# Minibinder design against a Gaiella antibiotic biosynthesis monooxygenase

The target is an antibiotic biosynthesis monooxygenase from Gaiella sp.

Target sequence: MFARVTTYELEEGRASESIDVFEPAIGRIRDLDGFVDAYFLVERDGRHAVTMTLWETLDTMERSRVSASSARTEAARDAGAEVTSTYELEVGIHSGASDAGRAMLGGRSRM

Starting binder: SNADDVVTADFIAPDKDGREYTVQAAFDEKYDLPGAFIIDGNHEIDVFIDTDMTADEFIAYAKTLSYDELMELRRAQ

The predicted pose of the binder on its target:
């Protein structure tokens, strides 16, 4: 599983407005092959935001670049946000909110 | 179905000093969206190229670009 992580600098006091702007941008990419999930994260009482999109395979993440880039550029423009970085990463650990971690006898996924 | 809506090609773009960069040219045929993406380690540098080209024409054009030409196009947007 792979992740694209994009960071943004928002205009002061616009975090709630930015959520409304970025929601349809994420909606534009959710139907692409290999899309798993997406998060738009905003700093409380701050100016930083992050999108994280998750992809089944490296190839599906790479094929999504043009559509994802177009979507975030339009959303950033509409929100008055600046894109500060975009990184493509492999997911090293993916852990759920289950109680399986309390009962585990060992394993590197808990690191 | 959207499996074949995006046409991509990887190529090497040199800079003026001969350093080589991996670049993906991509075209989403469904939405007529061209782009070039310089891959510098895990960092993606996006270059939008406004064009009336078809997907095949755009991919052939993008493969002619150096790193310095890509960065100039990015700066101009």
């Amino acid at each position: 599983m792979f992740a694209r992580v994009t960071t943004y600098e928002l205009e002061e006091g616009r975090a709630s407005e930015s959520i409304d702007v970025f929601e349809p941008a994420i909606g534009r990419i959710r139907d692409l092959d290999g899309f798993v999930d997406a998060y738009f994260l905003v700093e409380r009482d701050g100016r930083h935001a992050v999108t994280m999109t998750l992809w089944e395979t490296l190839d599906t993440m790479e094929r999504s670049r043009v559509s994802a880039s177009s979507a975030r550029t339009e959303a950033a423009r509409d929100a008055g946000a600046e894109v500060t970085s975009t990184y493509e990463l492999e997911v090293g650990i993916h852990s759920g909110a289950s109680d399986a971690g309390r009962a585990m006898l060992g394993g590197r996924s808990r690191m | 179905s959207n499996a074949d809506d995006v046409v991509t090609a990887d190529f090497i773009a040199p800079d003026k000093d001969g350093r080589e960069y991996t670049v993906q040219a991509a075209f989403d045929e469904k939405y007529d969206l061209p782009g070039a993406f310089i891959i510098d380690g895990n960092h993606e540098i996006d270059v939008f190229i406004d064009t009336d080209m078809t997907a095949d024409e755009f991919i052939a054009y993008a493969k002619t670009l150096s790193y310095d030409e890509l960065m100039e196009l990015r700066r101009a947007q």

All structures and binding outcomes here are computed predictions, and none has been measured.

## 1. L33V, N42Q, D46I

The binder's Leu33 rests on the target's Ser70. Its Asn42 pairs backbones with target Glu88 and touches Leu89, while its Asp46 hydrogen-bonds to target Ser69 and forms a salt bridge with Arg72.

With these swaps, the mutant is predicted to fall far short of its parent, the starting design. No reliable pose emerges, and the parent stays. Isoleucine cannot make either of Asp46's polar bonds, a plausible but unisolated cause.

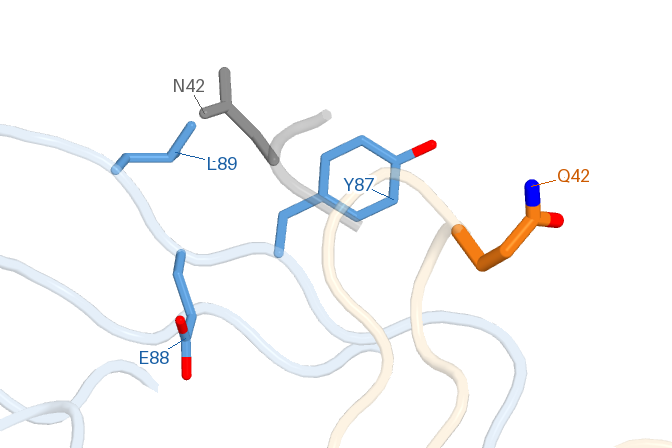
N42Q, overlaid on the parent's pose near target Tyr87, Glu88 and Leu89, with the old side chain gray, the new one orange and the target blue. In every panel, a dashed line is a polar contact in that particular model; the text follows the consensus of the predictions, so the two can differ.

## 2. A3P, Q24L, I39M

Binder loop residue Ala3 grazes the target's Asp33 and Arg63. On the binder's strands, Gln24 hydrogen-bonds to target Arg65 and the Glu62 backbone, and Ile39 lies against Arg65.

In the model, these swaps seem to strongly disfavor complex formation. The mutant has no dependable pose and is dropped. Leucine forfeits Gln24's hydrogen bonds, though proline's backbone restriction could also matter.

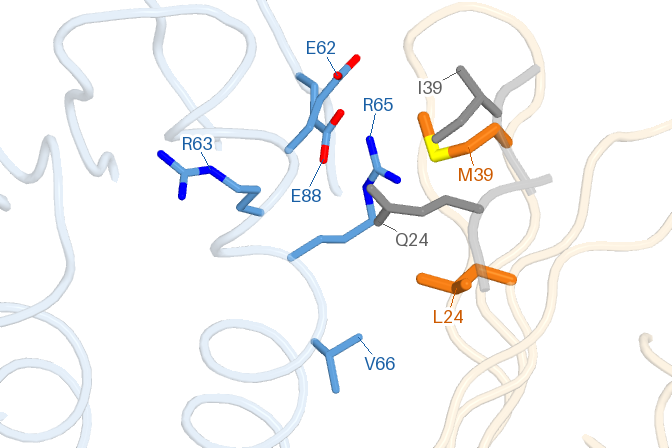
Q24L and I39M near target Glu62, Arg65 and Glu88.

## 3. Q24L, L33V

These swaps replace the binder's polar link to target Glu62 and Arg65 and shorten its side chain over Ser70.

If both are made, predicted binding is poorer, so the parent stays. The pose shifts: Leu24 meets the target's Val66, and Val33 meets its Thr73 and Glu74. Losing Gln24's hydrogen bonds may let the binder slide along the target helix.

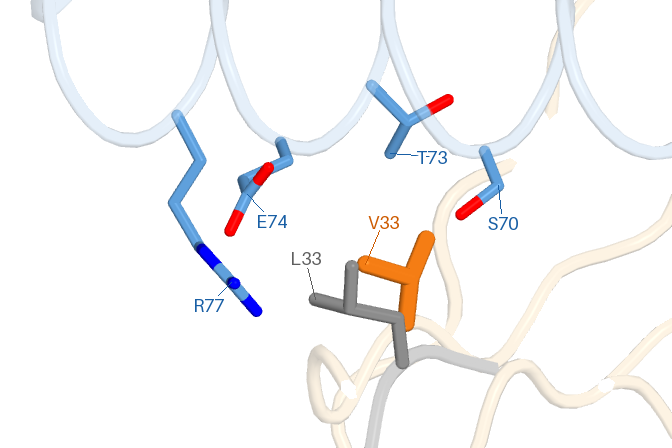
L33V near target Ser70, Thr73 and Glu74, with the parent overlaid on the new pose.

## 4. N2D, L33K

Binder loop residue Asn2 skims the target's Asp31, Leu32 and Asp33. The binder's Leu33 sits on target Ser70.

The computed outcome is a gain in binding, and this mutant becomes the parent. Asp2 only brushes target Asp31, and Lys33 keeps the Ser70 contact. Lysine's long chain and charged tip may suit a polar surface, but the contacts offer no clear explanation.

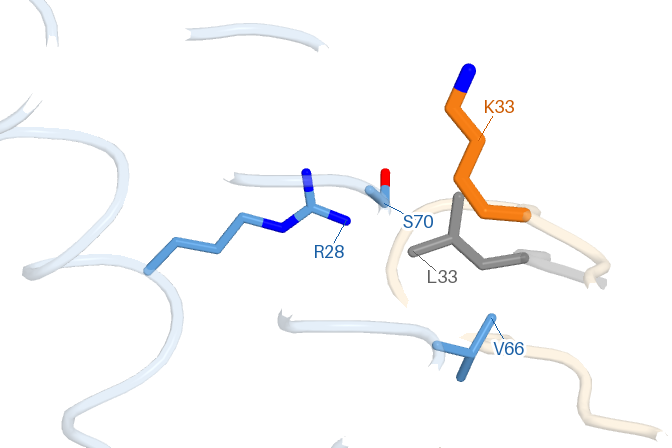
L33K near target Arg28, Val66 and Ser70.

## 5. N42A, E44Q

Binder Asn42 touches target Leu89 and pairs with the Glu88 backbone. Binder Glu44 pairs with the target's Thr86 backbone and forms salt bridges to Arg4, Arg65 and Arg72, but lies near the like-charged Glu88.

Relative to the parent, the swaps strengthen the predicted association, and both carry forward. The backbone pairings survive, Ala42 leaves target Leu89, and Gln44 hydrogen-bonds to Arg4. Glutamine gives up the salt bridges but also the repulsion, which may be an even trade, so the source of the gain is unclear.

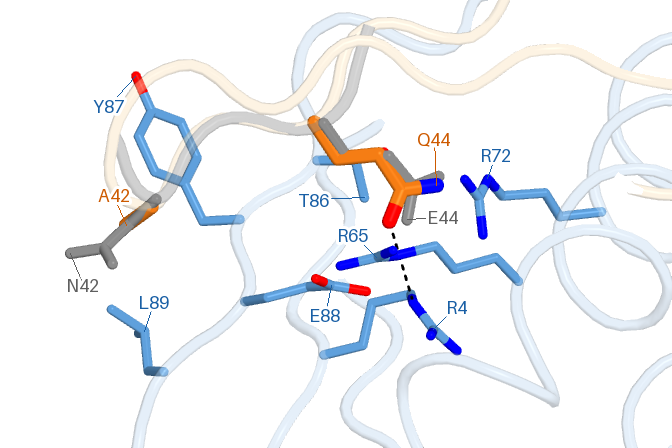
E44Q and N42A near target Arg4, Arg65, Arg72, Thr86 and Glu88.

## 6. D2N, A26Q, F48L

Binder Asp2 lies near the target's like-charged Asp31. On the binder's strands, Ala26 touches target Val66, and Phe48 covers Ser69 and Thr73.

This mutant is predicted to bind more tightly and becomes the parent. The restored Asn2 bonds to the target's Asp31 backbone, and Leu48 keeps Phe48's partners. Gln26 hydrogen-bonds to the backbone of target Glu62, Arg65 and Val66 while lying against Arg63, Arg65 and Val66. An amide reaching backbone that alanine cannot is the likeliest contributor, though it is not tested alone.

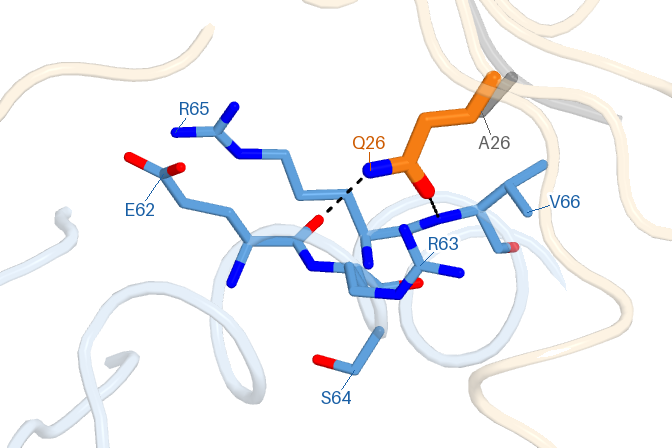
A26Q beside target Glu62 through Val66.

## 7. K30D, A42M

Both positions are in binder loops. Lys30 has no lasting target contact, and Ala42 pairs backbones with target Glu88.

With these swaps, the mutant is expected to track the parent closely, and the parent stays. Asp30 remains free. Met42 keeps the pairing and adds contact with target Tyr87 and Leu89, suggesting that extra packing here buys little.

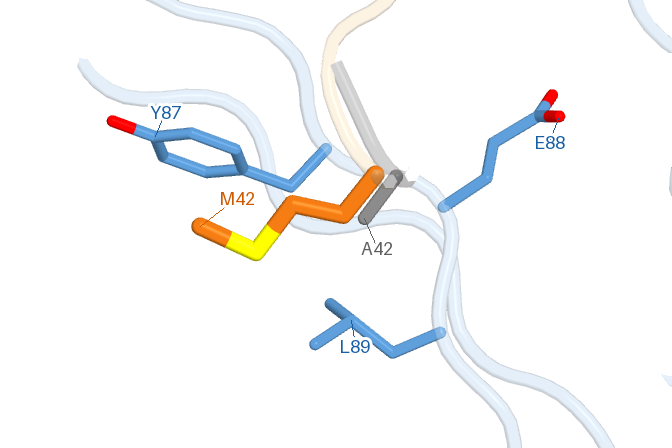
A42M near target Tyr87, Glu88 and Leu89.

## 8. Y31F, L48I

The binder's loop residue Tyr31 leans on target Ser67, and its Leu48 on target Ser69 and Thr73.

The pair seems to heavily disfavor the modelled complex. No trustworthy pose results, and neither swap is kept. Either the lost hydroxyl or isoleucine's branching near the backbone could be responsible, small as both changes look.

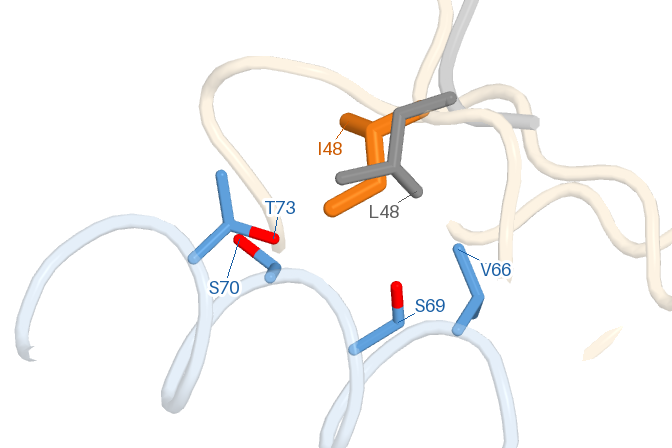
L48I overlaid on the parent's pose near target Ser69, Ser70 and Thr73.

## 9. Q44T, D46K

Binder Gln44 hydrogen-bonds to target Arg65 and pairs with the Thr86 backbone. Along the same strand, Asp46 engages target Ser69 and Arg72.

If these swaps are made, predicted binding is far poorer, with no credible pose, and the parent stays. Lysine would put positive charge beside the target's Arg72, and threonine may be too short to reach Arg65.

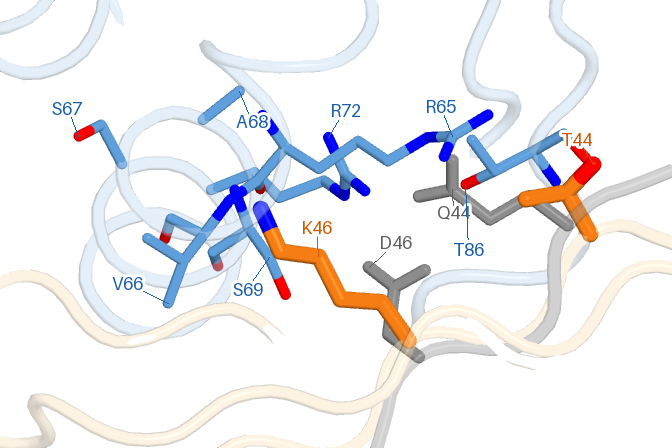
D46K and Q44T overlaid on the parent's pose near target Arg65, Ser69, Arg72 and Thr86.

## 10. Q24M, D46E

Binder Gln24 hydrogen-bonds to target Arg65, and binder Asp46 links target Ser69 and Arg72.

The predicted outcome is a loss of binding, and the mutant is set aside. Met24 touches target Glu62 and Arg65 without a hydrogen bond. Glu46 keeps both polar links and adds one to target Thr86. However, binder Gln26, Ile39 and Gln44 each lose a contact with Arg65, so disruption around that arginine may explain the loss.

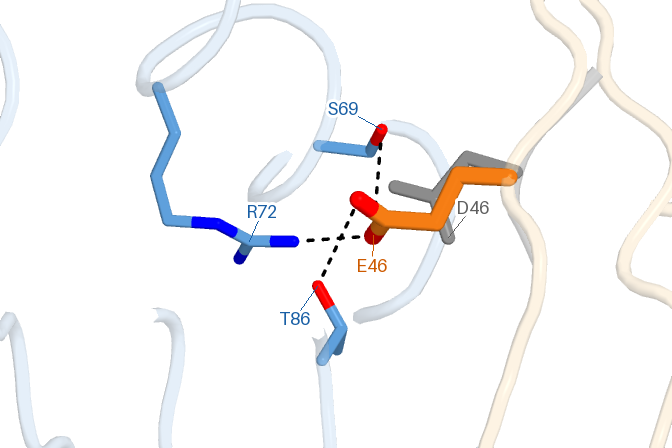
D46E near target Ser69, Arg72 and Thr86.

## 11. T8S, Q44E

Thr8, on the binder's first strand, has no persistent target contact. Binder Gln44 engages target Arg65 and Thr86.

The swaps leave the predicted association essentially unchanged and are not adopted. Ser8 stays clear of the target. Glu44 regains salt bridges to target Arg4, Arg65 and Arg72, along with the repulsion from Glu88. These effects may cancel, which cautions against crediting E44Q alone for the gain in mutant 5.

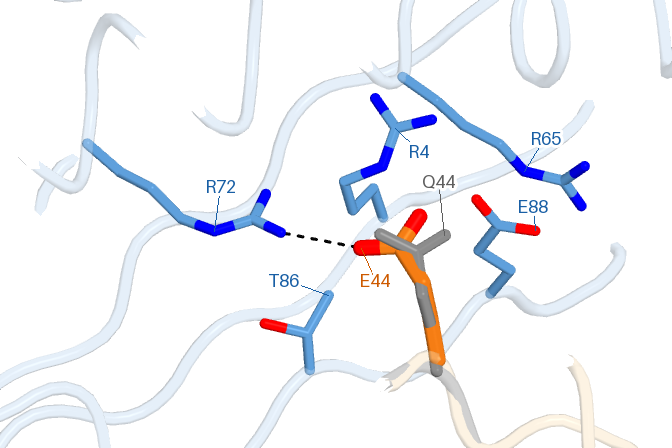
Q44E near target Arg4, Arg65, Arg72, Thr86 and Glu88.

## 12. E29K, P34A

Binder loop residue Glu29 makes no steady target contact, and Pro34, on the third strand, just grazes target Val66.

This mutant is expected to bind more tightly and becomes the parent. Neither new residue gains a contact, but binder Lys33 settles on target Val66 and Ser70, and binder Asn2 on target Asp33. The benefit may be indirect, perhaps because removing proline relaxes the strand beside Lys33.

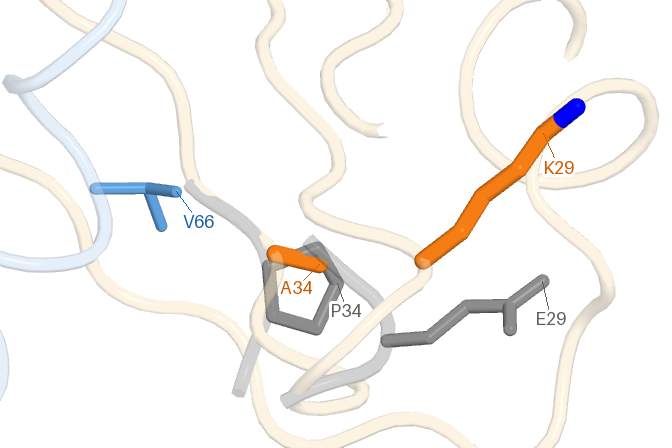
P34A and E29K, with target Val66.

## 13. D10N, H43R

On the binder's strands, Asp10 has no regular target partner and His43 lies against target Tyr87.

With these swaps, the mutant is predicted to match the parent, which stays. Asn10 remains free and Arg43 keeps the Tyr87 contact. Either histidine or arginine can apparently supply a surface for that ring.

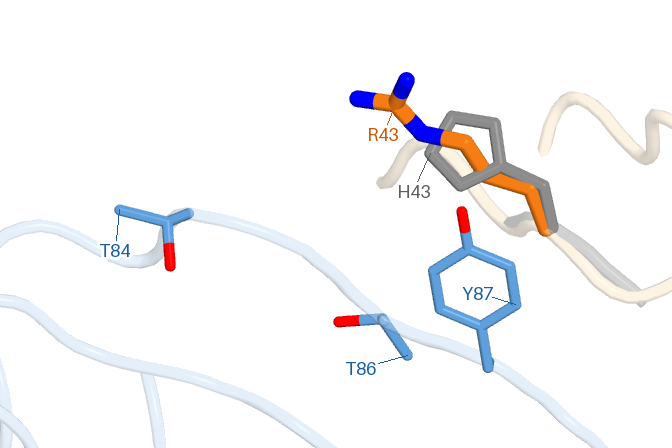
H43R near target Thr84, Thr86 and Tyr87.

## 14. A36V, I39M

On the binder's third strand, Ala36 has no stable target contact and Ile39 rests on target Arg65.

The swaps seem to leave modelled complex formation unaffected and are not kept. Val36 gains no partner. Met39 retains target Arg65 and reaches Glu88, while binder Lys33 leaves target Ser70. Methionine's apparent tolerance here points to A3P or Q24L as the likelier trouble in mutant 2.

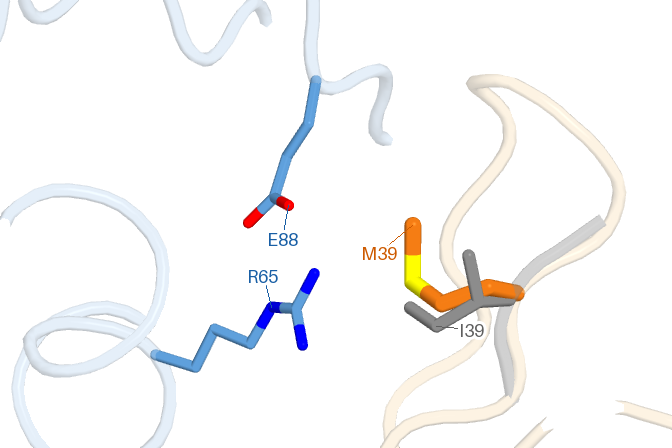
I39M near target Arg65 and Glu88.

## 15. F37W, Q44W

Binder Phe37 covers target Arg65, Val66 and Ser69, and binder Gln44 hydrogen-bonds to that same arginine.

If both become tryptophan, predicted binding is much poorer, so the parent stays. Trp37 keeps those partners and adds a hydrogen bond to target Ser69. Trp44 retains the Thr86 pairing but abandons target Arg65 for Arg72 and Glu88. The new contacts apparently cannot offset the lost Arg65 bond or possible crowding.

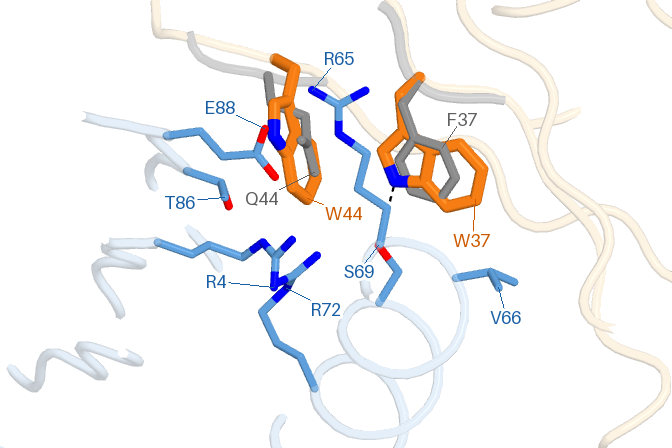
Q44W and F37W near target Arg65, Val66, Ser69, Arg72 and Glu88.

## 16. Q26H, H43M

Binder Gln26 bonds to the target backbone at Glu62, Arg65 and Val66, and binder His43 touches target Tyr87.

The computed outcome is a large loss of binding, and the mutant is discarded. Met43 still touches Tyr87, but His26 keeps only contact with target Val66. The pose shifts, and binder Gln24 loses its bond to target Arg65. A rigid ring probably cannot reproduce glutamine's reach and bonding geometry.

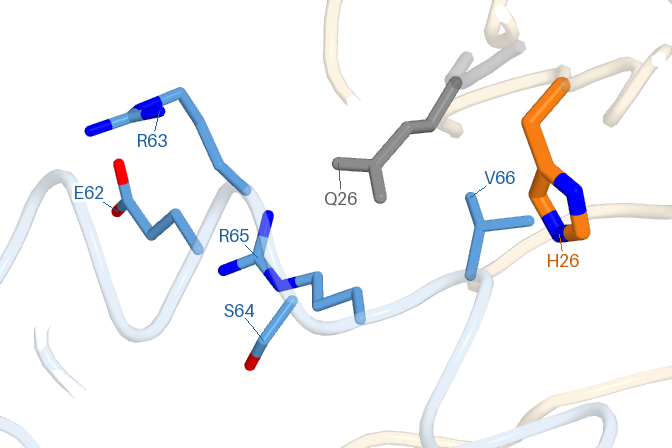
Q26H beside target Glu62 through Val66.

## 17. Q26W, F37N, A42L

Binder Gln26 and Phe37 both lie against target Arg65 and Val66, and binder Ala42 pairs with the target's Glu88 backbone.

The swaps greatly weaken the predicted association, and the parent stays. In a shifted pose, Trp26 lies on target Val66, Ser69 and Ser70 without the backbone bonds. Asn37 hydrogen-bonds to target Ser69 but leaves Val66, while Leu42 keeps its pairing. Losing both the amide anchor and the aromatic cover probably unseats the binder.

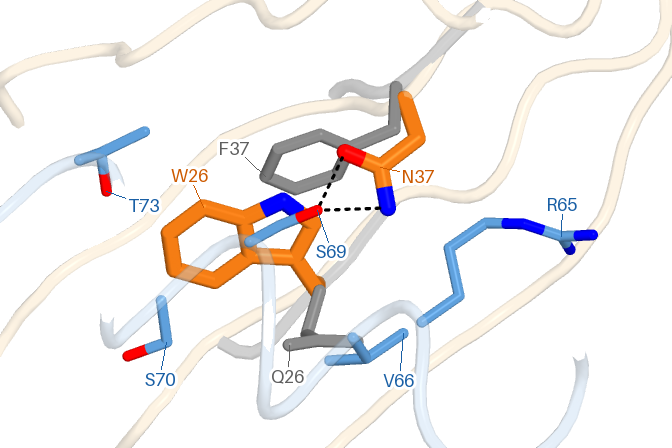
Q26W and F37N near target Arg65, Val66, Ser69 and Ser70, with the parent overlaid on the new pose.

## What the predictions favor

The best design is mutant 12, which carries A26Q, E29K, L33K, P34A, N42A, E44Q and F48L. It has a confidently modelled interface and is predicted to bind far better than the starting design.

Final binder: SNADDVVTADFIAPDKDGREYTVQAQFDKKYDKAGAFIIDGAHQIDVLIDTDMTADEFIAYAKTLSYDELMELRRAQ

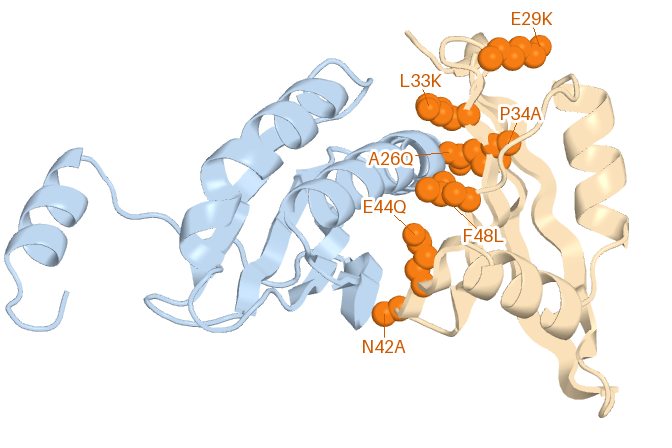
The final complex, with the target pale blue, the binder pale orange and side chains that differ from the start as orange spheres.

Along the target helix from Glu62 to Thr73, the predictions favor glutamine at binder position 26 to bond to the backbone, and at 24 to bond to Arg65. Phe37 and isoleucine or methionine at 39 supply nonpolar cover around that arginine. Short, acidic Asp46 suits target Ser69 and Arg72, flanked in the best design by binder Lys33 and Leu48.

Along the target strand from Thr86 to Glu88, the predictions favor keeping the backbone pairing through binder positions 42 and 44. Side chains have more freedom here: alanine or methionine at 42, histidine or arginine at 43, and glutamine or glutamate at 44.

They disfavor nonpolar replacements at binder position 24, rings at 26, replacing Phe37 or Asp46, threonine or tryptophan at 44, and Y31F with L48I. Because every mutant combines swaps, these assignments remain inferences. Overall, preserving the polar bonds around target Arg65 appears to matter more than adding contact area.